# Nanobody substitutions at the interface with Protein UXT homolog

The starting design is a 125-residue nanobody that rests its CDR1 and CDR3 loops on a mostly helical surface of Protein UXT homolog. All structures and binding effects described here are computed, not measured.

Target sequence: MNPEEVQEKIKQYENFIEDRLKNDLKEIELILKTKVEKHKDWEEVKEMTKLLRTFKEKNRDMAVKVDIGNGFMVQGEISDYERNYIQIGLGYMLEMDCDEADKYSDIRMKLLQKEIAHFRKLAVDIKVHIKLTLLAMSELQGTMIQPLKVN

Starting design: DVQLVESGGGLVQPGGSLRLSCAASGFTRILLAMGWFRQAPGKEREFIGAIDTSSGDTYYAVSEKGRFTISRDNSKNTLYLQMNSLRPEDTAVYYCAAGFIYAGDLSPEGEVNYWGQGTLVTVSS

Folding the sequences together gives this model.
């Protein structure tokens, strides 16, 4: 393979990495970011159930700020800790006590963990493919013919 | 990125059968669920059913009465909808859908990440 053919092949490998593999990886990373954020949201629900349980056990009202639209906040109080409302999909809300909400948040987090693990494995596959393509490029550069001897 | 293309729609007589196909292309490894929806004229889009692309488990809308079967050819990234005992009220545009979520959570309002263009099914004498 002459030097021109080697350079054309290297360009093809570069384009494959930049146009295909890196774009695929970026798409996976965006999916992972969204799912990790949803997992954190469920962690916050779980932490809130602990807080609500504490206020219930101490027989205290919890002062809260309630957004009633466009950032207009009003003072509210929570005094009933047995009726919480969790969106379970398709626009439905389900009334739950703190123990039920805790269990539901655990279920949702376990499902997200499985999805996150799947996409993490897929990201590793893409990273390995990029590394193998870079190795092929390095080997191809090492086969280039030595400069023609002048004289 | 993923593209979904439906085919197989057309005119069929009442009591007949039709098989719809949905070809998925692009980076299809990100899809955890694929499914079918339909929209009759003047009505909201309704869920028919979905399949988990990993386990192959299928889920059908409660209103589905067993006339429709969802299957998938993993080697070709093709989703199928087999429709039997068709009735005039099955006349609708049928849409392929896909997402990055568990198949039981697929819905038009939230968790559909990709839609096909739709294929028209008309059930008429």
């Amino acid at each position: 393979m002459n030097p021109e053919e080697v350079q054309e092949k290297i360009k093809q490998y570069e384009n494959f990495i930049e146009d295909r593999l890196k774009n695929d990886l970026k798409e996976i990373e965006l999916i992972l970011k969204t799912k990790v954020e949803k997992h954190k949201d469920w962690e916050e629900v779980k932490e809130m159930t602990k807080l609500l349980r504490t206020f219930k056990e101490k027989n205290r009202d919890m002062a809260v700020k309630v957004d009633i639209g466009n950032g207009f906040m009003v003072q509210g109080e929570i005094s009933d800790y047995e009726r919480n409302y969790i969106q379970i999909g398709l626009g439905y809300m389900l009334e739950m006590d703190c123990d039920e909400a805790d269990k539901y948040s655990d279920i949702r987090m376990k499902l997200l963990q499985k999805e996150i693990a799947h996409f993490r494995k897929l990201a590793v596959d893409i990273k390995v493919h990029i590394k193998l393509t870079l190795l092929a490029m390095s080997e191809l550069q090492g086969t280039m013919i030595q400069p023609l001897k002048v004289n | 990125d993923v593209q979904l293309v439906e085919s197989g729609g057309g005119l069929v007589q009442p009591g007949g059968s039709l098989r719809l196909s949905c070809a998925a292309s692009g980076f299809t490894r990100i899809l955890l669920a694929m499914g079918w929806f339909r929209q009759a004229p003047g009505k909201e889009r309704e869920f028919i059913g979905a399949i988990d692309t990993s386990s192959g488990d299928t889920y059908y809308a409660v209103s589905e009465k067993g006339r429709f079967t969802i299957s998938r050819d993993n080697s070709k990234n093709t989703l199928y909808l087999q429709m039997n005992s068709l009735r005039p009220e099955d006349t609708a545009v049928y849409y392929c859908a896909a997402g990055f979520i568990y198949a039981g959570d697929l819905s038009p309002e939230g968790e559909v990440n990709y839609w096909g263009q739709g294929t028209l099914v008309t059930v008429s004498s």

Numbering is sequential along each chain and follows no antibody scheme. In CDR1, binder F27, I30 and L32 cover a largely nonpolar stretch that includes target I28, I31, F119 and L122, while binder R29 pairs with target D125. In CDR3, binder F100 lies against target I31 and F119, and binder D105 and E111 form salt bridges with target R108 and K38, respectively. Each trial is compared with the parent, the best design up to that point.

## 1. I101->W + E111->L

When I101->W + E111->L is modeled, the complex is greatly destabilized. In the parent's CDR3, I101 only grazes target K35 and E115, while E111 pairs with target K38. The variant cannot be placed reliably. Leucine cannot keep the salt bridge and tryptophan may crowd the loop, but their effects are not separated.

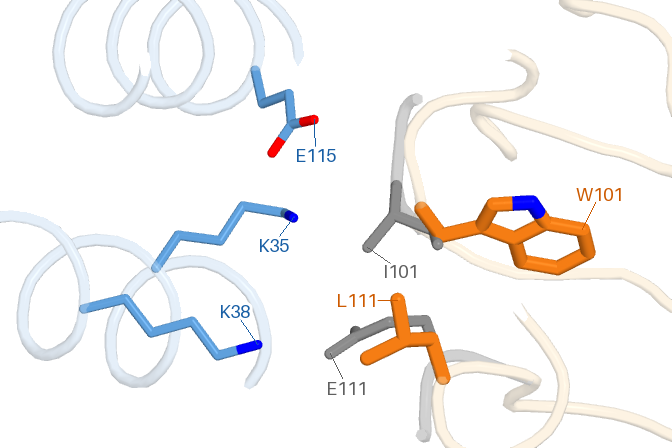
I101->W + E111->L laid onto the parent's pose, with old side chains gray, new ones orange, and target K35, K38 and E115 blue. Throughout, dashed lines are the polar contacts of just the one model drawn; the text follows the consensus of the predictions, so the two can differ.

## 2. F27->W + Y102->P

Introduced into this binder, F27->W + Y102->P is a large setback for predicted binding. The parent's F27 touches target D24, I28 and L122, and its Y102 backbone hydrogen-bonds to target E115. No dependable pose emerges for the variant. Proline lacks an amide hydrogen and may distort CDR3, though the larger ring in CDR1 could also contribute.

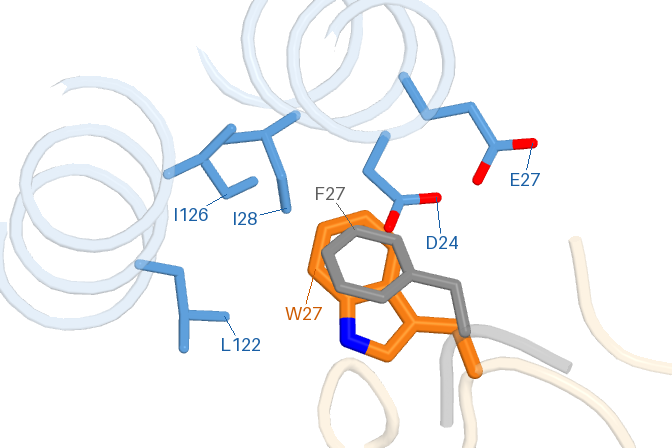
F27->W beside target D24, E27, I28, L122 and I126.

## 3. D105->N

Carrying D105->N, the binder is predicted to interact with the target far more weakly than the parent does. D105 in CDR3 forms a salt bridge with target R108. Asparagine keeps roughly the same shape without the charge, and the binder's placement becomes uncertain, which suggests that the charge itself matters.

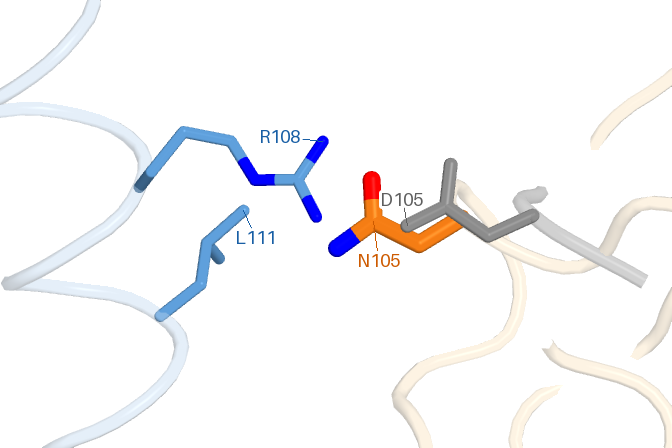
D105->N with target R108 and L111.

## 4. R29->F

Should R29->F be adopted, the target is expected to be held much more weakly. R29 in CDR1 lies against target L122 and pairs with target D125. Phenylalanine could supply nonpolar contact but no salt bridge, a plausible reason why the variant has no well-defined pose.

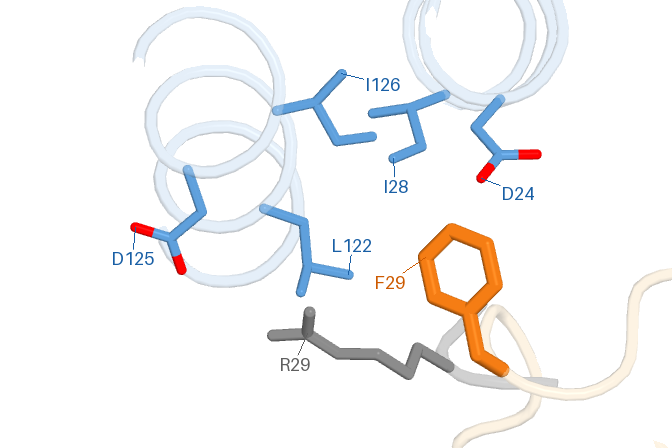
R29->F among target D24, I28, L122, D125 and I126.

## 5. R29->G

Binding is evaluated for R29->G, which hurts it severely in the prediction. Glycine removes the side chain that reaches target L122 and D125, and no trustworthy arrangement results. Since both a large ring and the smallest residue fare badly, the missing charge pair is the likely common cause. The starting design remains the parent.

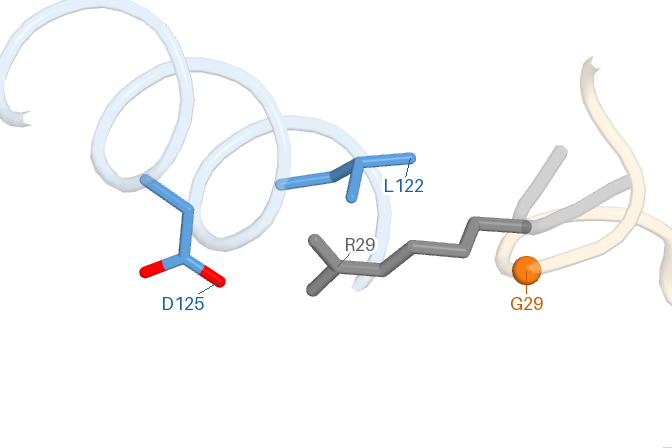
R29->G laid onto the parent's pose, with target L122 and D125.

## 6. F100->H

When F100->H is modeled, the complex is stabilized. Like phenylalanine, histidine at this CDR3 position rests on target I31 and F119 and makes a backbone hydrogen bond to target K35, so the contacts do not explain the gain. A smaller, more polar ring may suit the border between a nonpolar patch and a lysine. H100 is carried forward.

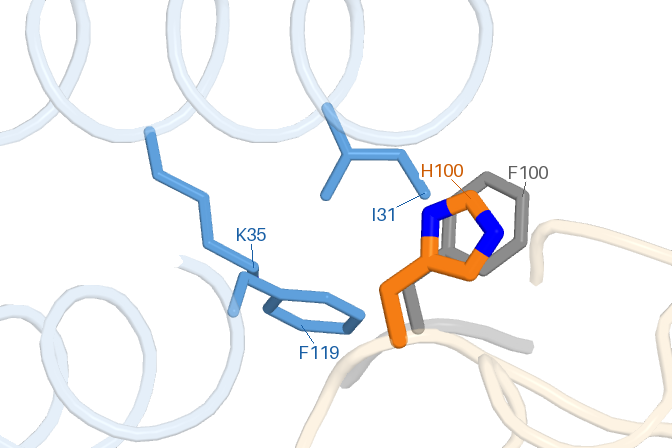
F100->H with target I31, K35 and F119.

## 7. Y102->W

Introduced into the new parent, Y102->W is a neutral change for predicted binding. Tyrosine here lies against target K114 and E115, whereas tryptophan leans on target L111. Both keep the backbone hydrogen bond to target E115, and one side-chain contact appears to compensate for the other. Y102 stays.

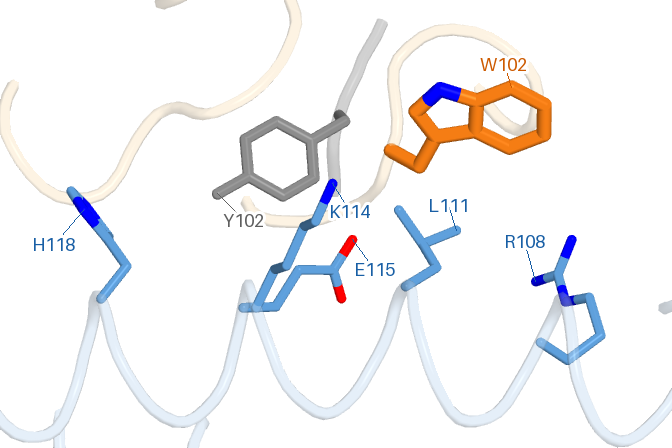
Y102->W near target R108, L111, K114, E115 and H118.

## 8. H100->L + Y102->L

Carrying H100->L + Y102->L, the binder forms a predicted interaction that roughly matches the parent's. Binder L100 keeps target I31 but loses F119, while binder L102 trades target K114 for L111 and still touches E115. Binder I30 also loses contact with target E27. The backbone hydrogen bonds to target K35 and E115 survive, which may explain the tolerance. Neither substitution is kept.

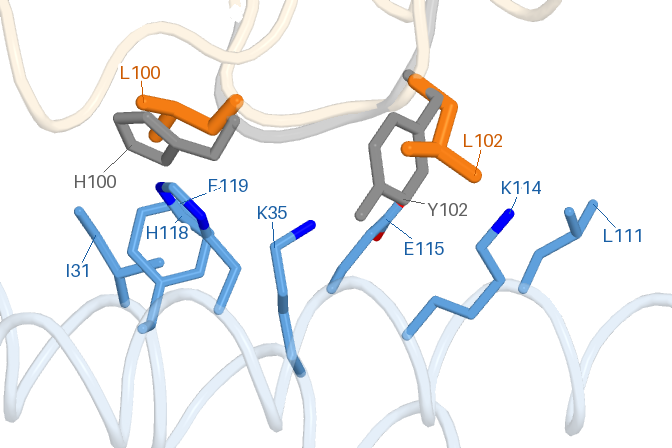
H100->L + Y102->L with target I31, K35, L111, K114, E115 and F119.

## 9. P108->D + E109->P

Should P108->D + E109->P be adopted, the target is expected to be held more tightly. In the parent, these CDR3 residues only skim the target around G89 and L90. Now both rest against L90, a target loop residue, and binder D108 hydrogen-bonds to its backbone. The added bond, a loop reshaped by the shifted proline, or both could account for the gain. The pair is carried forward.

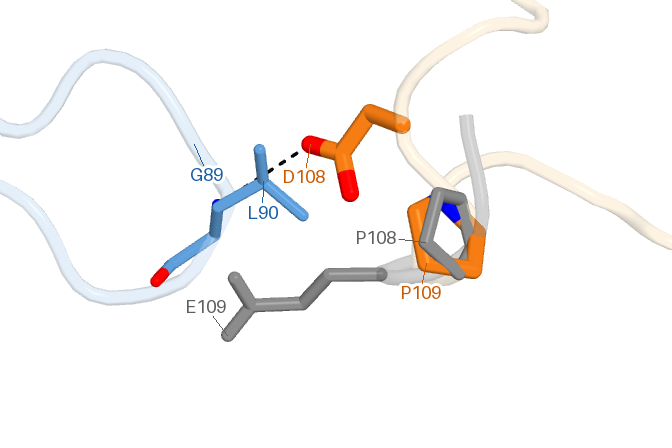
P108->D + E109->P beside target G89 and L90, with the old binder laid onto the new pose.

## 10. L32->D + D108->S

Binding is evaluated for L32->D + D108->S, which is predicted to hurt it badly. L32 in CDR1 touches target E115, H118 and F119, and aspartate retains only F119. Binder S108 still meets target L90 but lacks the hydrogen bond, and binder Y102 stops packing against target K114 and E115. A carboxylate near target E115 is probably unfavorable, although either substitution could drive the loss.

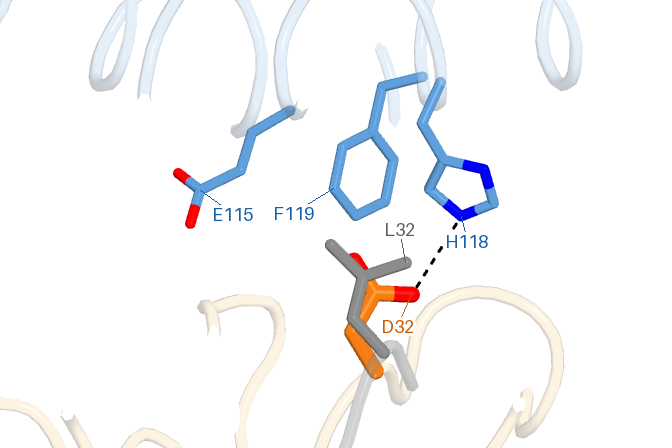
L32->D with target E115, H118 and F119.

## 11. L32->I + I101->S

When L32->I + I101->S is modeled, the stability of the complex is essentially unaffected. Binder I32 keeps target H118 and F119 but gives up E115. Binder S101 gains a hydrogen bond to target K35, which isoleucine hardly reaches. Both changes could be neutral, or they could cancel. The parent is retained.

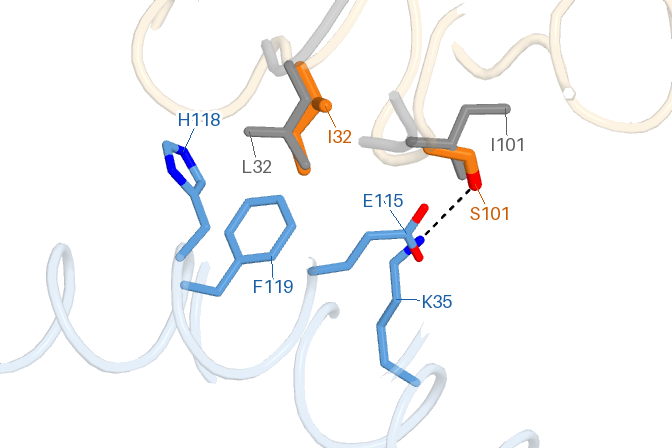
L32->I + I101->S with target K35, E115, H118 and F119.

## 12. L32->H

Introduced into this binder, L32->H is a major setback for computed binding. Leucine fits against target E115, H118 and F119, while the histidine variant cannot be positioned with confidence. A flat, polar ring seems a poor replacement for an aliphatic side chain on this part of the helix.

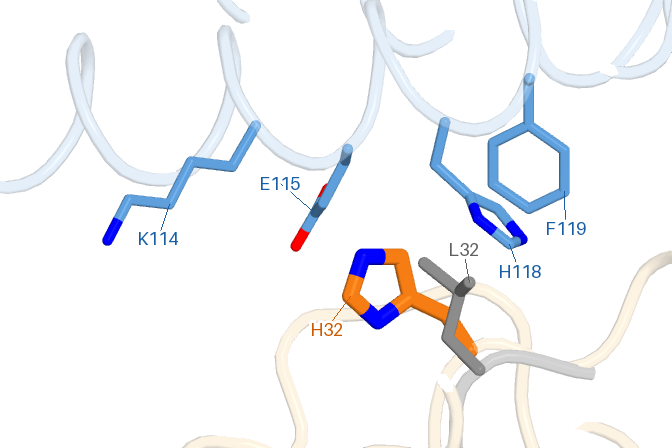
L32->H near target K114, E115, H118 and F119.

## 13. F27->W

Carrying F27->W alone, the binder forms a weaker predicted interaction than the parent. Tryptophan keeps target D24 and I28 but touches I126 in place of L122. Binder R29 gains a backbone hydrogen bond to target H118, yet binder Y102 loses its packing against target K114 and E115, and binder D108 loses its bond to target L90. The bigger ring may shift the binder at CDR3's expense.

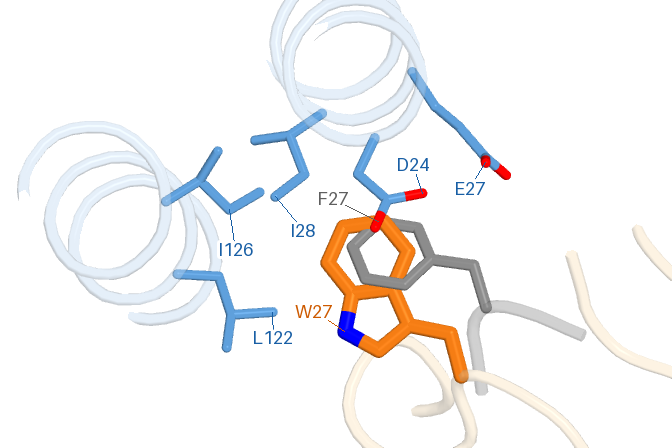
F27->W with target D24, E27, I28, L122 and I126.

## 14. L32->S + H100->Y

Should L32->S + H100->Y be adopted, the target is predicted to be held far more weakly. Both parent residues touch target F119, so the pair alters that patch from CDR1 and CDR3 at once. Serine offers less nonpolar surface and tyrosine needs more room, but the variant's pose is too uncertain to show which matters.

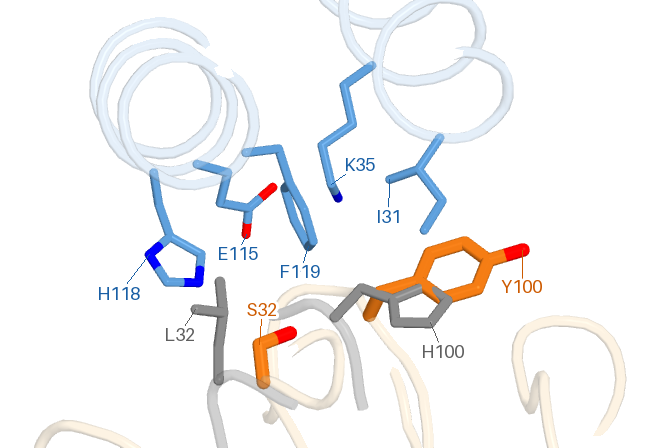
L32->S + H100->Y with target I31, K35, E115, H118 and F119.

## 15. Y102->K + D108->T

Binding is evaluated for Y102->K + D108->T, which hurts it in the model. Binder K102 touches target E115 without forming a salt bridge and loses tyrosine's contact with target K114. Binder T108 stays against target L90 but drops the hydrogen bond. That lost bond, or a positive charge close to target K114, could be responsible.

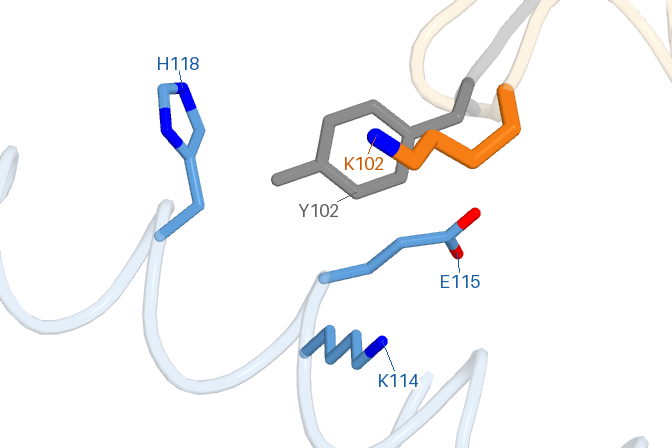
Y102->K beside target K114, E115 and H118.

## 16. R29->H

When R29->H is modeled, the complex is destabilized. Arginine's salt bridge to target D125 disappears, and histidine only brushes target H118 and L122. Being shorter and mostly uncharged, it probably lacks what phenylalanine and glycine also lack here, a positive charge on a long side chain.

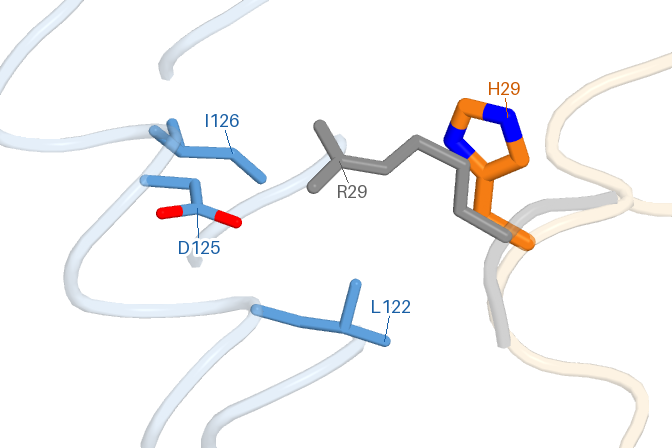
R29->H with target L122, D125 and I126.

## 17. I101->S

Introduced on its own, I101->S is an improvement for predicted binding. Isoleucine makes only glancing contact with target K35 and E115, whereas serine hydrogen-bonds to K35. A small polar residue appears to suit these charged neighbors. Trial 11 starts from the same parent, so L32->I probably offsets this benefit there. S101 is carried forward.

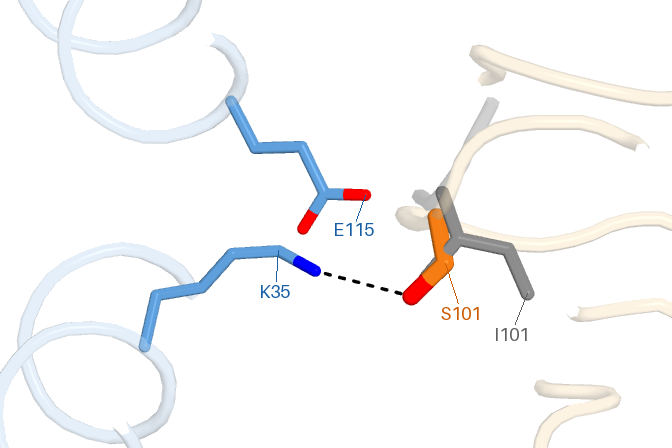
I101->S with target K35 and E115.

## 18. L32->S

Carrying L32->S, the binder is computed to interact more weakly than the parent. Leucine's packing against target E115, H118 and F119 dwindles to faint contact with the latter two. Binder F27 also comes away from target L122 and I126, suggesting that L32 helps seat the rest of CDR1. L32 stays.

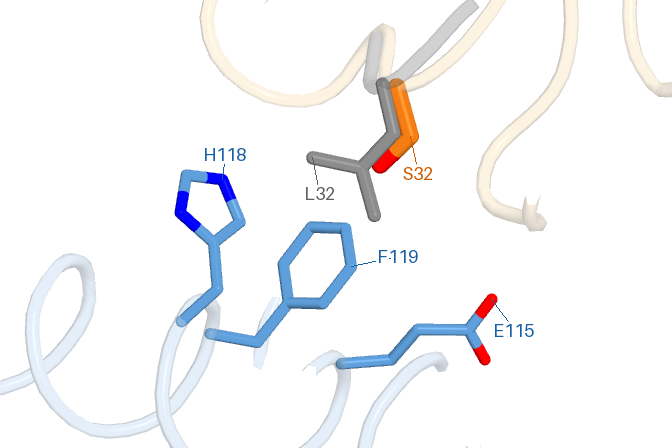
L32->S with target E115, H118 and F119.

## The best-ranked design

The best design is the variant from trial 17, which carries F100->H + I101->S + P108->D + E109->P, all in CDR3. Its predicted binding is far better than that of the starting design, though confidence in the modeled interface is only moderate.

Final design: DVQLVESGGGLVQPGGSLRLSCAASGFTRILLAMGWFRQAPGKEREFIGAIDTSSGDTYYAVSEKGRFTISRDNSKNTLYLQMNSLRPEDTAVYYCAAGHSYAGDLSDPGEVNYWGQGTLVTVSS

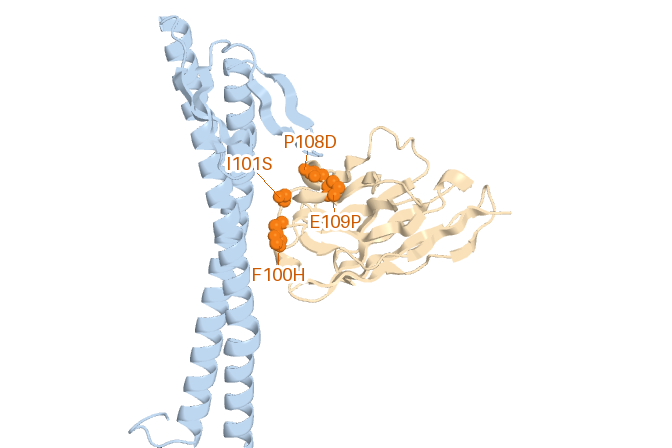
The whole final complex, with the target pale blue, the binder pale orange, and side chains that differ from the start as orange spheres.

## What this target wants from a binder

In CDR1, the predictions favor well-fitted nonpolar side chains against the target's helices: binder F27 on target I28, L122 and I126, binder I30 on target I31 and F119, and binder L32 on target H118 and F119. Tryptophan is disfavored at binder position 27, and every variant with a polar or charged residue at 32 ranks below its parent. Binder I30 is never varied.

They also favor keeping the salt bridges. Binder position 29 prefers arginine opposite target D125, and binder position 105 prefers aspartate to its neutral amide opposite target R108. The pairing of binder E111 with target K38 looks worth keeping too, although it is never changed alone.

Elsewhere in CDR3, the predictions favor histidine at 100, a small hydrogen-bonding side chain at 101 facing target K35, and D108 together with P109 against target L90. Binder position 102 tolerates tryptophan, and leucine when paired with L100. Proline or lysine at 102 and serine or threonine at 108 are best avoided, with the caveat that each appears only alongside another substitution.